# Fitting a minibinder to peptidyl-tRNA hydrolase

How do you cover a greasy helix without paying too much to bury the charges around it? This site on peptidyl-tRNA hydrolase mixes nonpolar side chains and exposed glycines with lysines, histidines and acidic residues. Our 82-residue minibinder meets it mainly through its helices 1 and 4.

Target sequence: MKMVVVIRNDLGMGKGKMVAQGGHAIIEAFLDAKRKNPRAVDEWLREGQKKVVVKVNSEKELIDIYNKARSEGLPCSIIRDAGHTQLEPGTLTAVAIGPEKDEKIDKITGHLKLL

Starting binder: MSNETLRELLRFLVDFIRAMGEEFGFDPADVDAILAGMRRARTPEEVRRHAAILRAKAPEDPPMYNNFADLLEHQARLVERS

Every structure and binding verdict here comes from computation, not experiment. Each variant is built from, and compared with, the best design so far, called the incumbent.

## 1. Positions 15, 22 and 74

Problem: What happens on changing binder Asp15 to Thr, Glu22 to Gly and His74 to Ile?

Solution: The predicted effect is strongly negative. On helix 4, Ile74 touches target His24 and Ile27 but loses histidine's hydrogen bonds to His24 and Glu28. On helix 1, position 15 only grazes the target and position 22 makes no lasting contact, though glycine may destabilize the helix. No single substitution can be blamed.

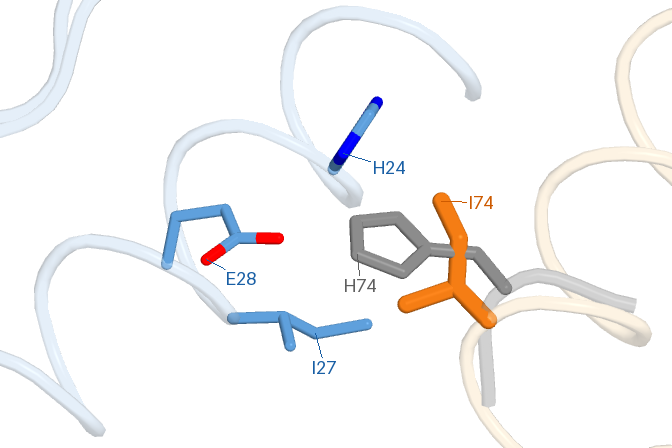
His74 to Ile, with the old side chain gray, the new one orange, and target His24, Ile27 and Glu28 blue. The close-ups each come from a single predicted structure, whose polar contacts are dashed; only those that persist from model to model count as bonds in the text.

## 2. Positions 20, 24 and 74

Problem: How do Met20 to Leu, Phe24 to Leu and His74 to Ile fare together?

Solution: They are expected to reduce affinity sharply. On helix 1, position 20 loses target Val53, while position 24 loses Val19 and Leu115 but gains a backbone hydrogen bond to Lys15. Position 74 again gives up its hydrogen bonds. These losses may add up.

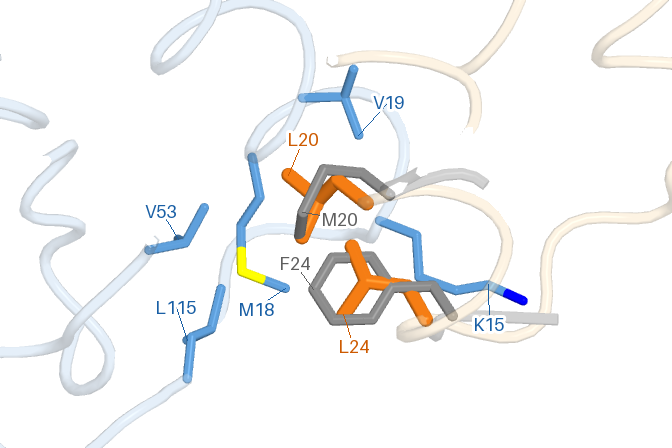
Phe24 to Leu and Met20 to Leu, with target Lys15, Val19, Val53 and Leu115.

## 3. Positions 26, 70 and 74

Problem: What about Phe26 to Ser, Asp70 to Thr and His74 to Asn?

Solution: A large negative effect is predicted. Originally, the binder's loop residue Phe26 covers target Lys15, Gly16 and Val19, and Asp70 skims target His24 and His84. This variant cannot be placed reliably on the target, so its contacts offer no explanation.

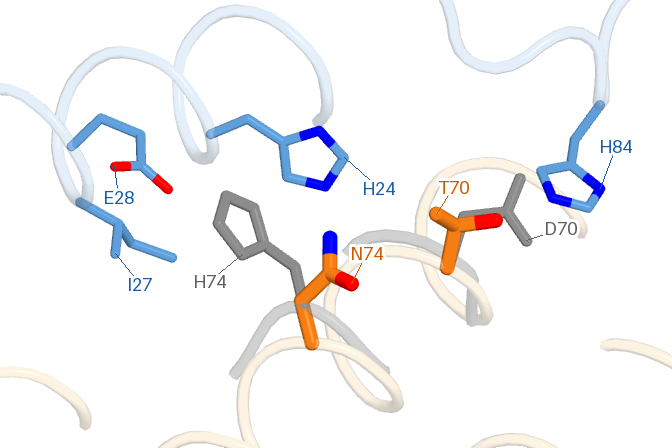
His74 to Asn and Asp70 to Thr, with target His24, Glu28 and His84.

## 4. Positions 24, 26 and 71

Problem: What follows from Phe24 to Leu, Phe26 to Val and Leu71 to Ile?

Solution: This set is expected to reduce affinity greatly. Positions 24 and 26 both lose target Val19, while position 71 on helix 4 trades target Ile27 for Ala20. Removing two neighboring rings may leave Val19 less well covered, though the substitutions are not separated here.

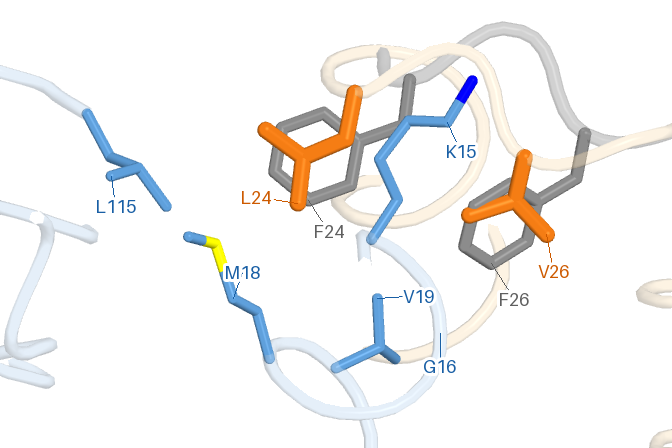
Phe24 to Leu and Phe26 to Val, with target Lys15, Gly16 and Val19.

## 5. Position 12

Problem: What does Phe12 to Ile do on helix 1?

Solution: The predicted effect is positive, and this variant becomes the incumbent. Isoleucine keeps target Trp44 and Lys51, exchanging Met3, Ile26 and Gln49 for Phe30 and Leu45. A smaller side chain may fit this spot more comfortably than the ring.

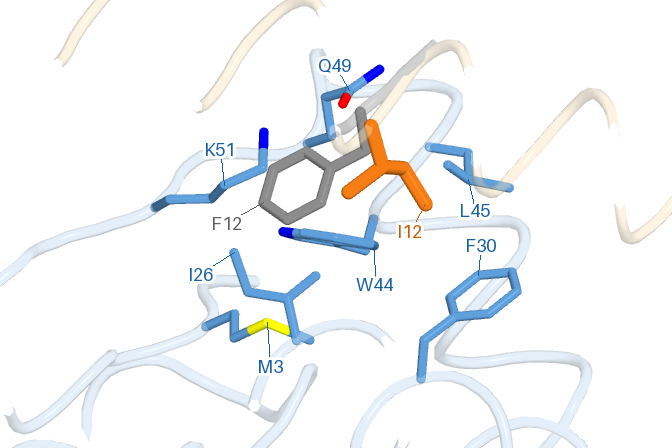
Phe12 to Ile, with target Phe30, Trp44, Leu45 and Lys51.

## 6. Position 24

Problem: With Ile12 in place, how does Phe24 to Leu fare alone?

Solution: Predicted affinity is about the same, so Phe24 stays. The ring touches target Lys15, Met18, Val19 and Leu115. Leucine keeps only Lys15, but a new backbone hydrogen bond to that residue may compensate.

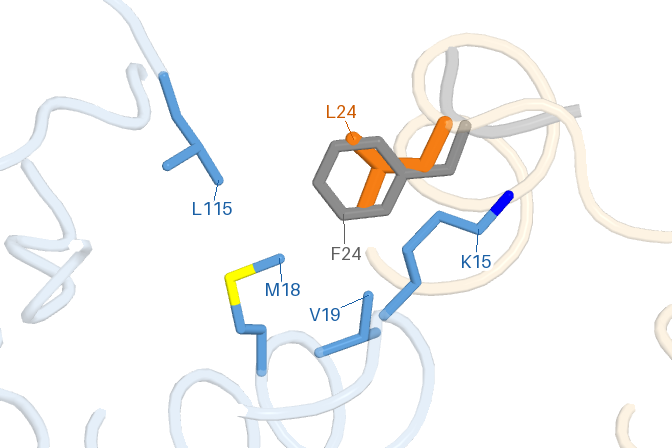
Phe24 to Leu, with target Lys15, Met18, Val19 and Leu115.

## 7. Position 15

Problem: Does Asp15 to Gln matter on helix 1?

Solution: The predicted effect is neutral, and Asp15 remains. Its salt bridge with target Lys51 gives way to hydrogen bonds with Lys51 and the Gly48 backbone, plus contact with Gln49. This looks like an even trade.

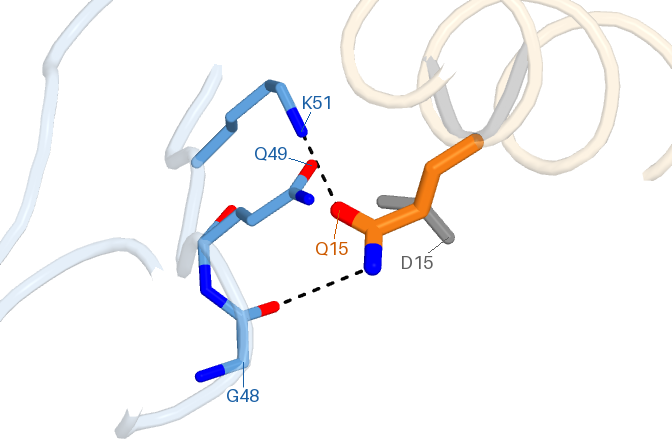
Asp15 to Gln, with target Gly48, Gln49 and Lys51.

## 8. Position 26

Problem: How does the loop respond to Phe26 to Thr?

Solution: Little change in affinity is expected, and the incumbent stands. Threonine loses the ring's contacts with target Lys15, Gly16 and Val19, while binder Phe68 picks up Gly16. The loop's ring appears dispensable in this setting.

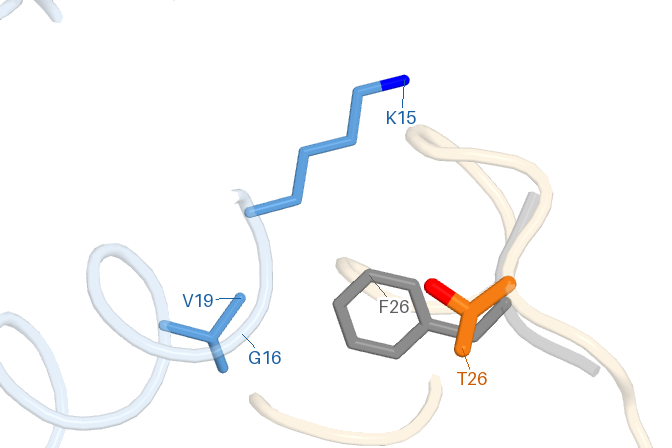
Phe26 to Thr, with target Lys15, Gly16 and Val19.

## 9. Position 8

Problem: What comes of Glu8 to Tyr on helix 1?

Solution: Modelled affinity holds steady, and Glu8 is kept. Tyrosine retains target Leu45 but loses Phe30 and a salt bridge to Lys34. The substitution also removes a negative charge near target Asp42, so lost attraction and relieved repulsion may cancel.

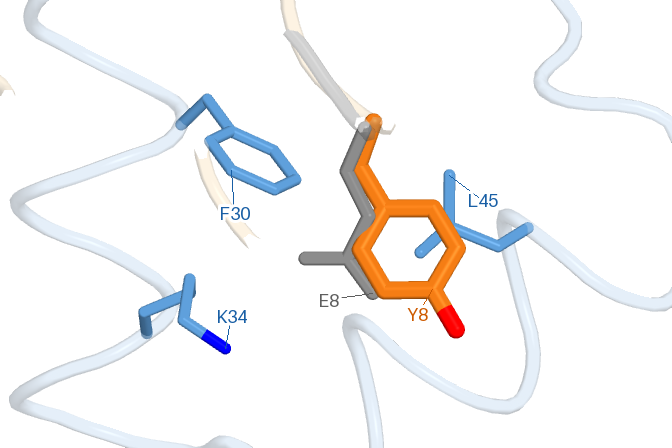
Glu8 to Tyr, with target Phe30, Lys34 and Leu45.

## 10. Position 24

Problem: What is the effect of Phe24 to Asp?

Solution: It is expected to reduce affinity, so Phe24 stays. Of the ring's partners, aspartate keeps only target Lys15, adding a backbone hydrogen bond just as the tolerated leucine does. Contacts therefore don't explain the difference. One possibility is the cost of stripping water from a carboxylate beside a nonpolar patch.

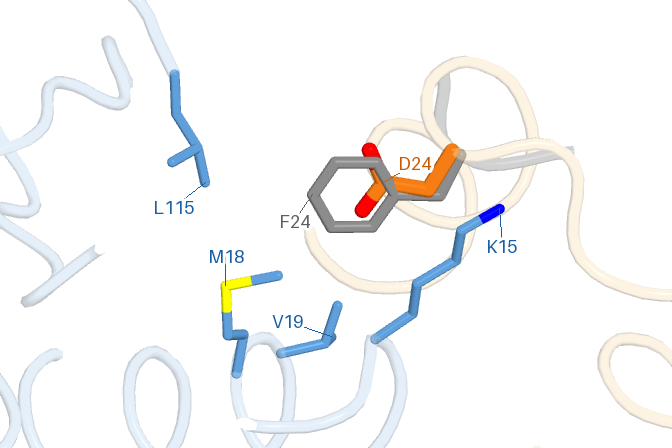
Phe24 to Asp, with target Lys15, Met18, Val19 and Leu115.

## 11. Position 20

Problem: How does Met20 to Leu perform by itself?

Solution: The prediction is essentially unchanged, leaving Met20 in place. The shorter leucine still meets target Val19 but no longer reaches Val53, suggesting that the extra reach contributes little.

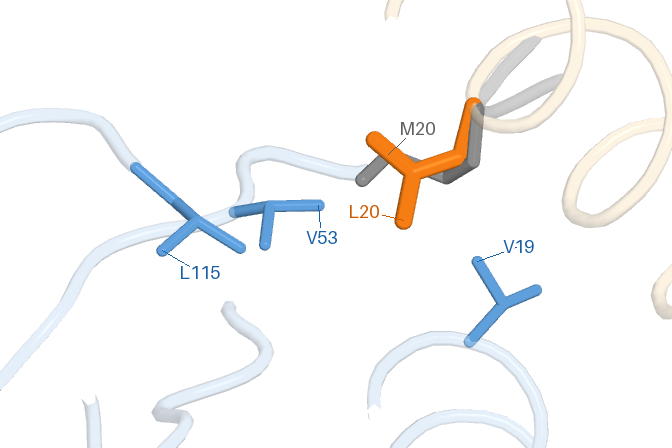
Met20 to Leu, with target Val19, Val53 and Leu115.

## 12. Positions 13, 67 and 70

Problem: What do Leu13 to Gly, Asn67 to Met and Asp70 to Ala do together?

Solution: Their predicted effect is strongly negative, and no dependable bound arrangement emerges. In the incumbent, Leu13 rests against target Gly23, Ile26 and Ile27, and Asn67 against target Lys17. Glycine would remove central packing and could loosen helix 1, but the other substitutions may contribute.

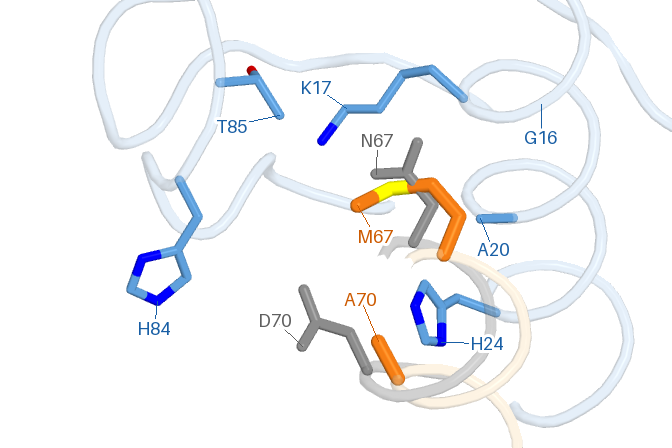
Asn67 to Met and Asp70 to Ala, with target Lys17, His24 and His84.

## 13. Position 75

Problem: Where does Gln75 to Leu on helix 4 lead?

Solution: It is expected to enhance affinity, and Leu75 joins Ile12 in the incumbent. Glutamine only brushes target Ile27, whereas leucine settles against it. Pairing two nonpolar side chains probably accounts for the gain.

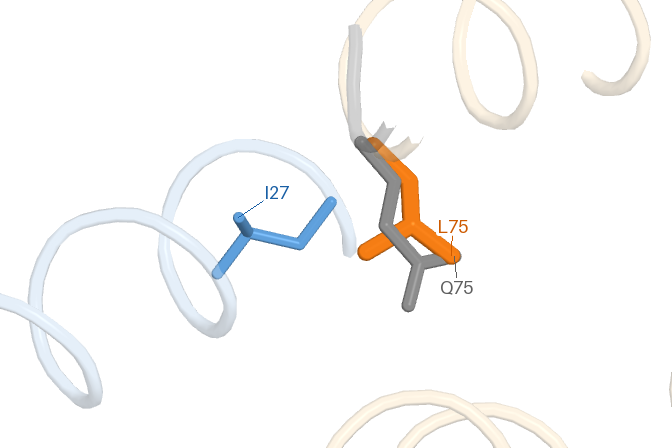
Gln75 to Leu, with target Ile27.

## 14. Positions 4, 63 and 74

Problem: How do Glu4 to Arg, Pro63 to Glu and His74 to Ile combine?

Solution: The predicted effect is positive, and all three carry forward. Positions 4 and 63 previously had no stable contacts. Now Arg4 on helix 1 forms a salt bridge with target Asp42, despite lying near Lys34. Glu63 on helix 4 touches target Gly14 and Gly16 and hydrogen bonds to the backbone of Gly16 and Lys17, plausibly because a carboxylate suits the free amides at the start of a helix.

Ile74 keeps contact with target His24 but loses both hydrogen bonds. It also appears in two much poorer variants, so its own contribution is unclear.

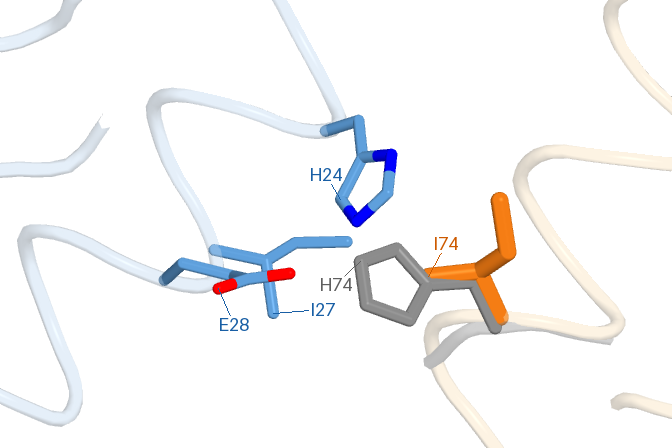
His74 to Ile, with target His24, Ile27 and Glu28.

## 15. Positions 16, 68 and 74

Problem: What results from Phe16 to Tyr, Phe68 to Ala and Ile74 to Asn?

Solution: No real shift in affinity is predicted, so the incumbent holds. Tyr16 preserves the ring's packing around target Gly22 and Gly23 and adds a hydrogen bond to the Val19 backbone. Ala68 loses target Val19, while Asn74 gains a hydrogen bond to target His24. Gains may be masking a loss.

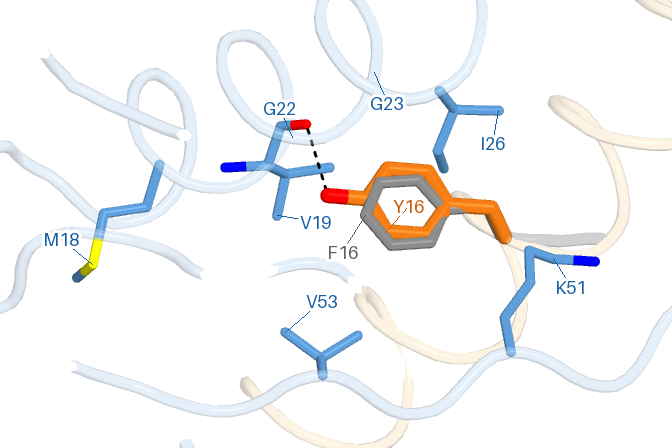
Phe16 to Tyr, with target Val19, Gly22, Gly23, Ile26 and Lys51.

## 16. Position 12

Problem: What happens with Ile12 to Asn?

Solution: The predicted effect is neutral, and Ile12 stays. Asparagine gives up target Phe30 and Leu45, keeps Trp44, and hydrogen bonds to Gln49 and Lys51. With both nonpolar and polar partners available, size may matter more here than polarity.

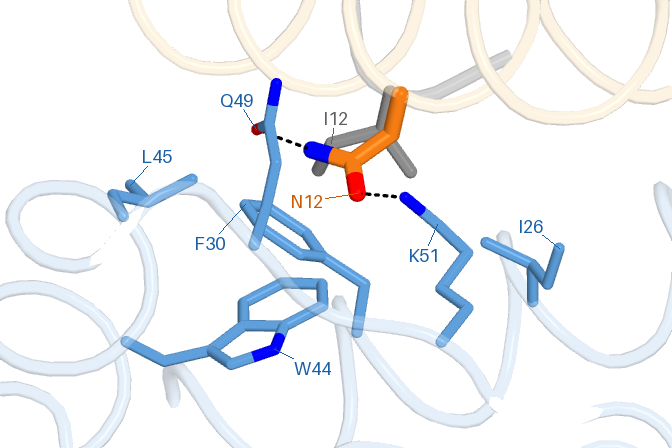
Ile12 to Asn, with target Phe30, Trp44, Gln49 and Lys51.

## What the target wants

The best design overall is variant 14, carrying Glu4 to Arg, Phe12 to Ile, Pro63 to Glu, His74 to Ile and Gln75 to Leu. Together they are expected to enhance affinity greatly over the start, and the interface is modelled with confidence.

Final binder: MSNRTLRELLRILVDFIRAMGEEFGFDPADVDAILAGMRRARTPEEVRRHAAILRAKAPEDPEMYNNFADLLEILARLVERS

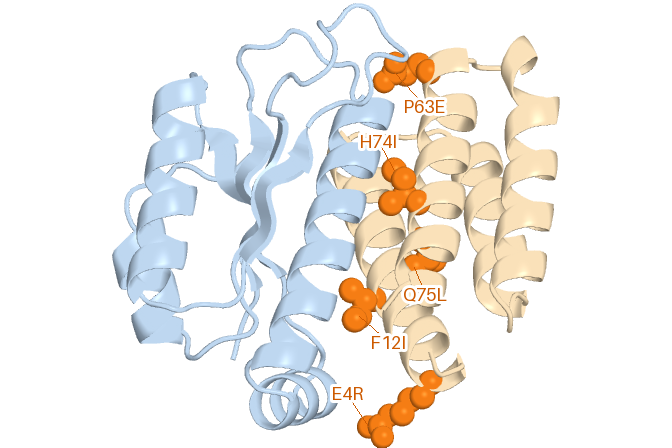
The final complex, with the target pale blue, the binder pale orange, and side chains that differ from the start as orange spheres.

The predictions favor a nonpolar center, with binder Leu9, Leu13, Phe16, Met20 and Leu71 covering the target helix from Val19 to Ile27, though this rests mostly on modelled contacts. Single substitutions give firmer support for a compact side chain at binder position 12, leucine at 75 and a nonpolar residue at 24. At the edges, Arg4 and Glu63 find polar partners, but are favored only as a set with Ile74.

Binder positions 8, 15, 20 and 26 each tolerate the replacement tried alone, and extra hydrogen bonds do not guarantee a predicted gain. The predictions advise against a bulky ring at 12 and aspartate at 24. With less certainty about the cause, they also disfavor combinations that put glycine in helix 1 or shrink several neighboring nonpolar side chains at once.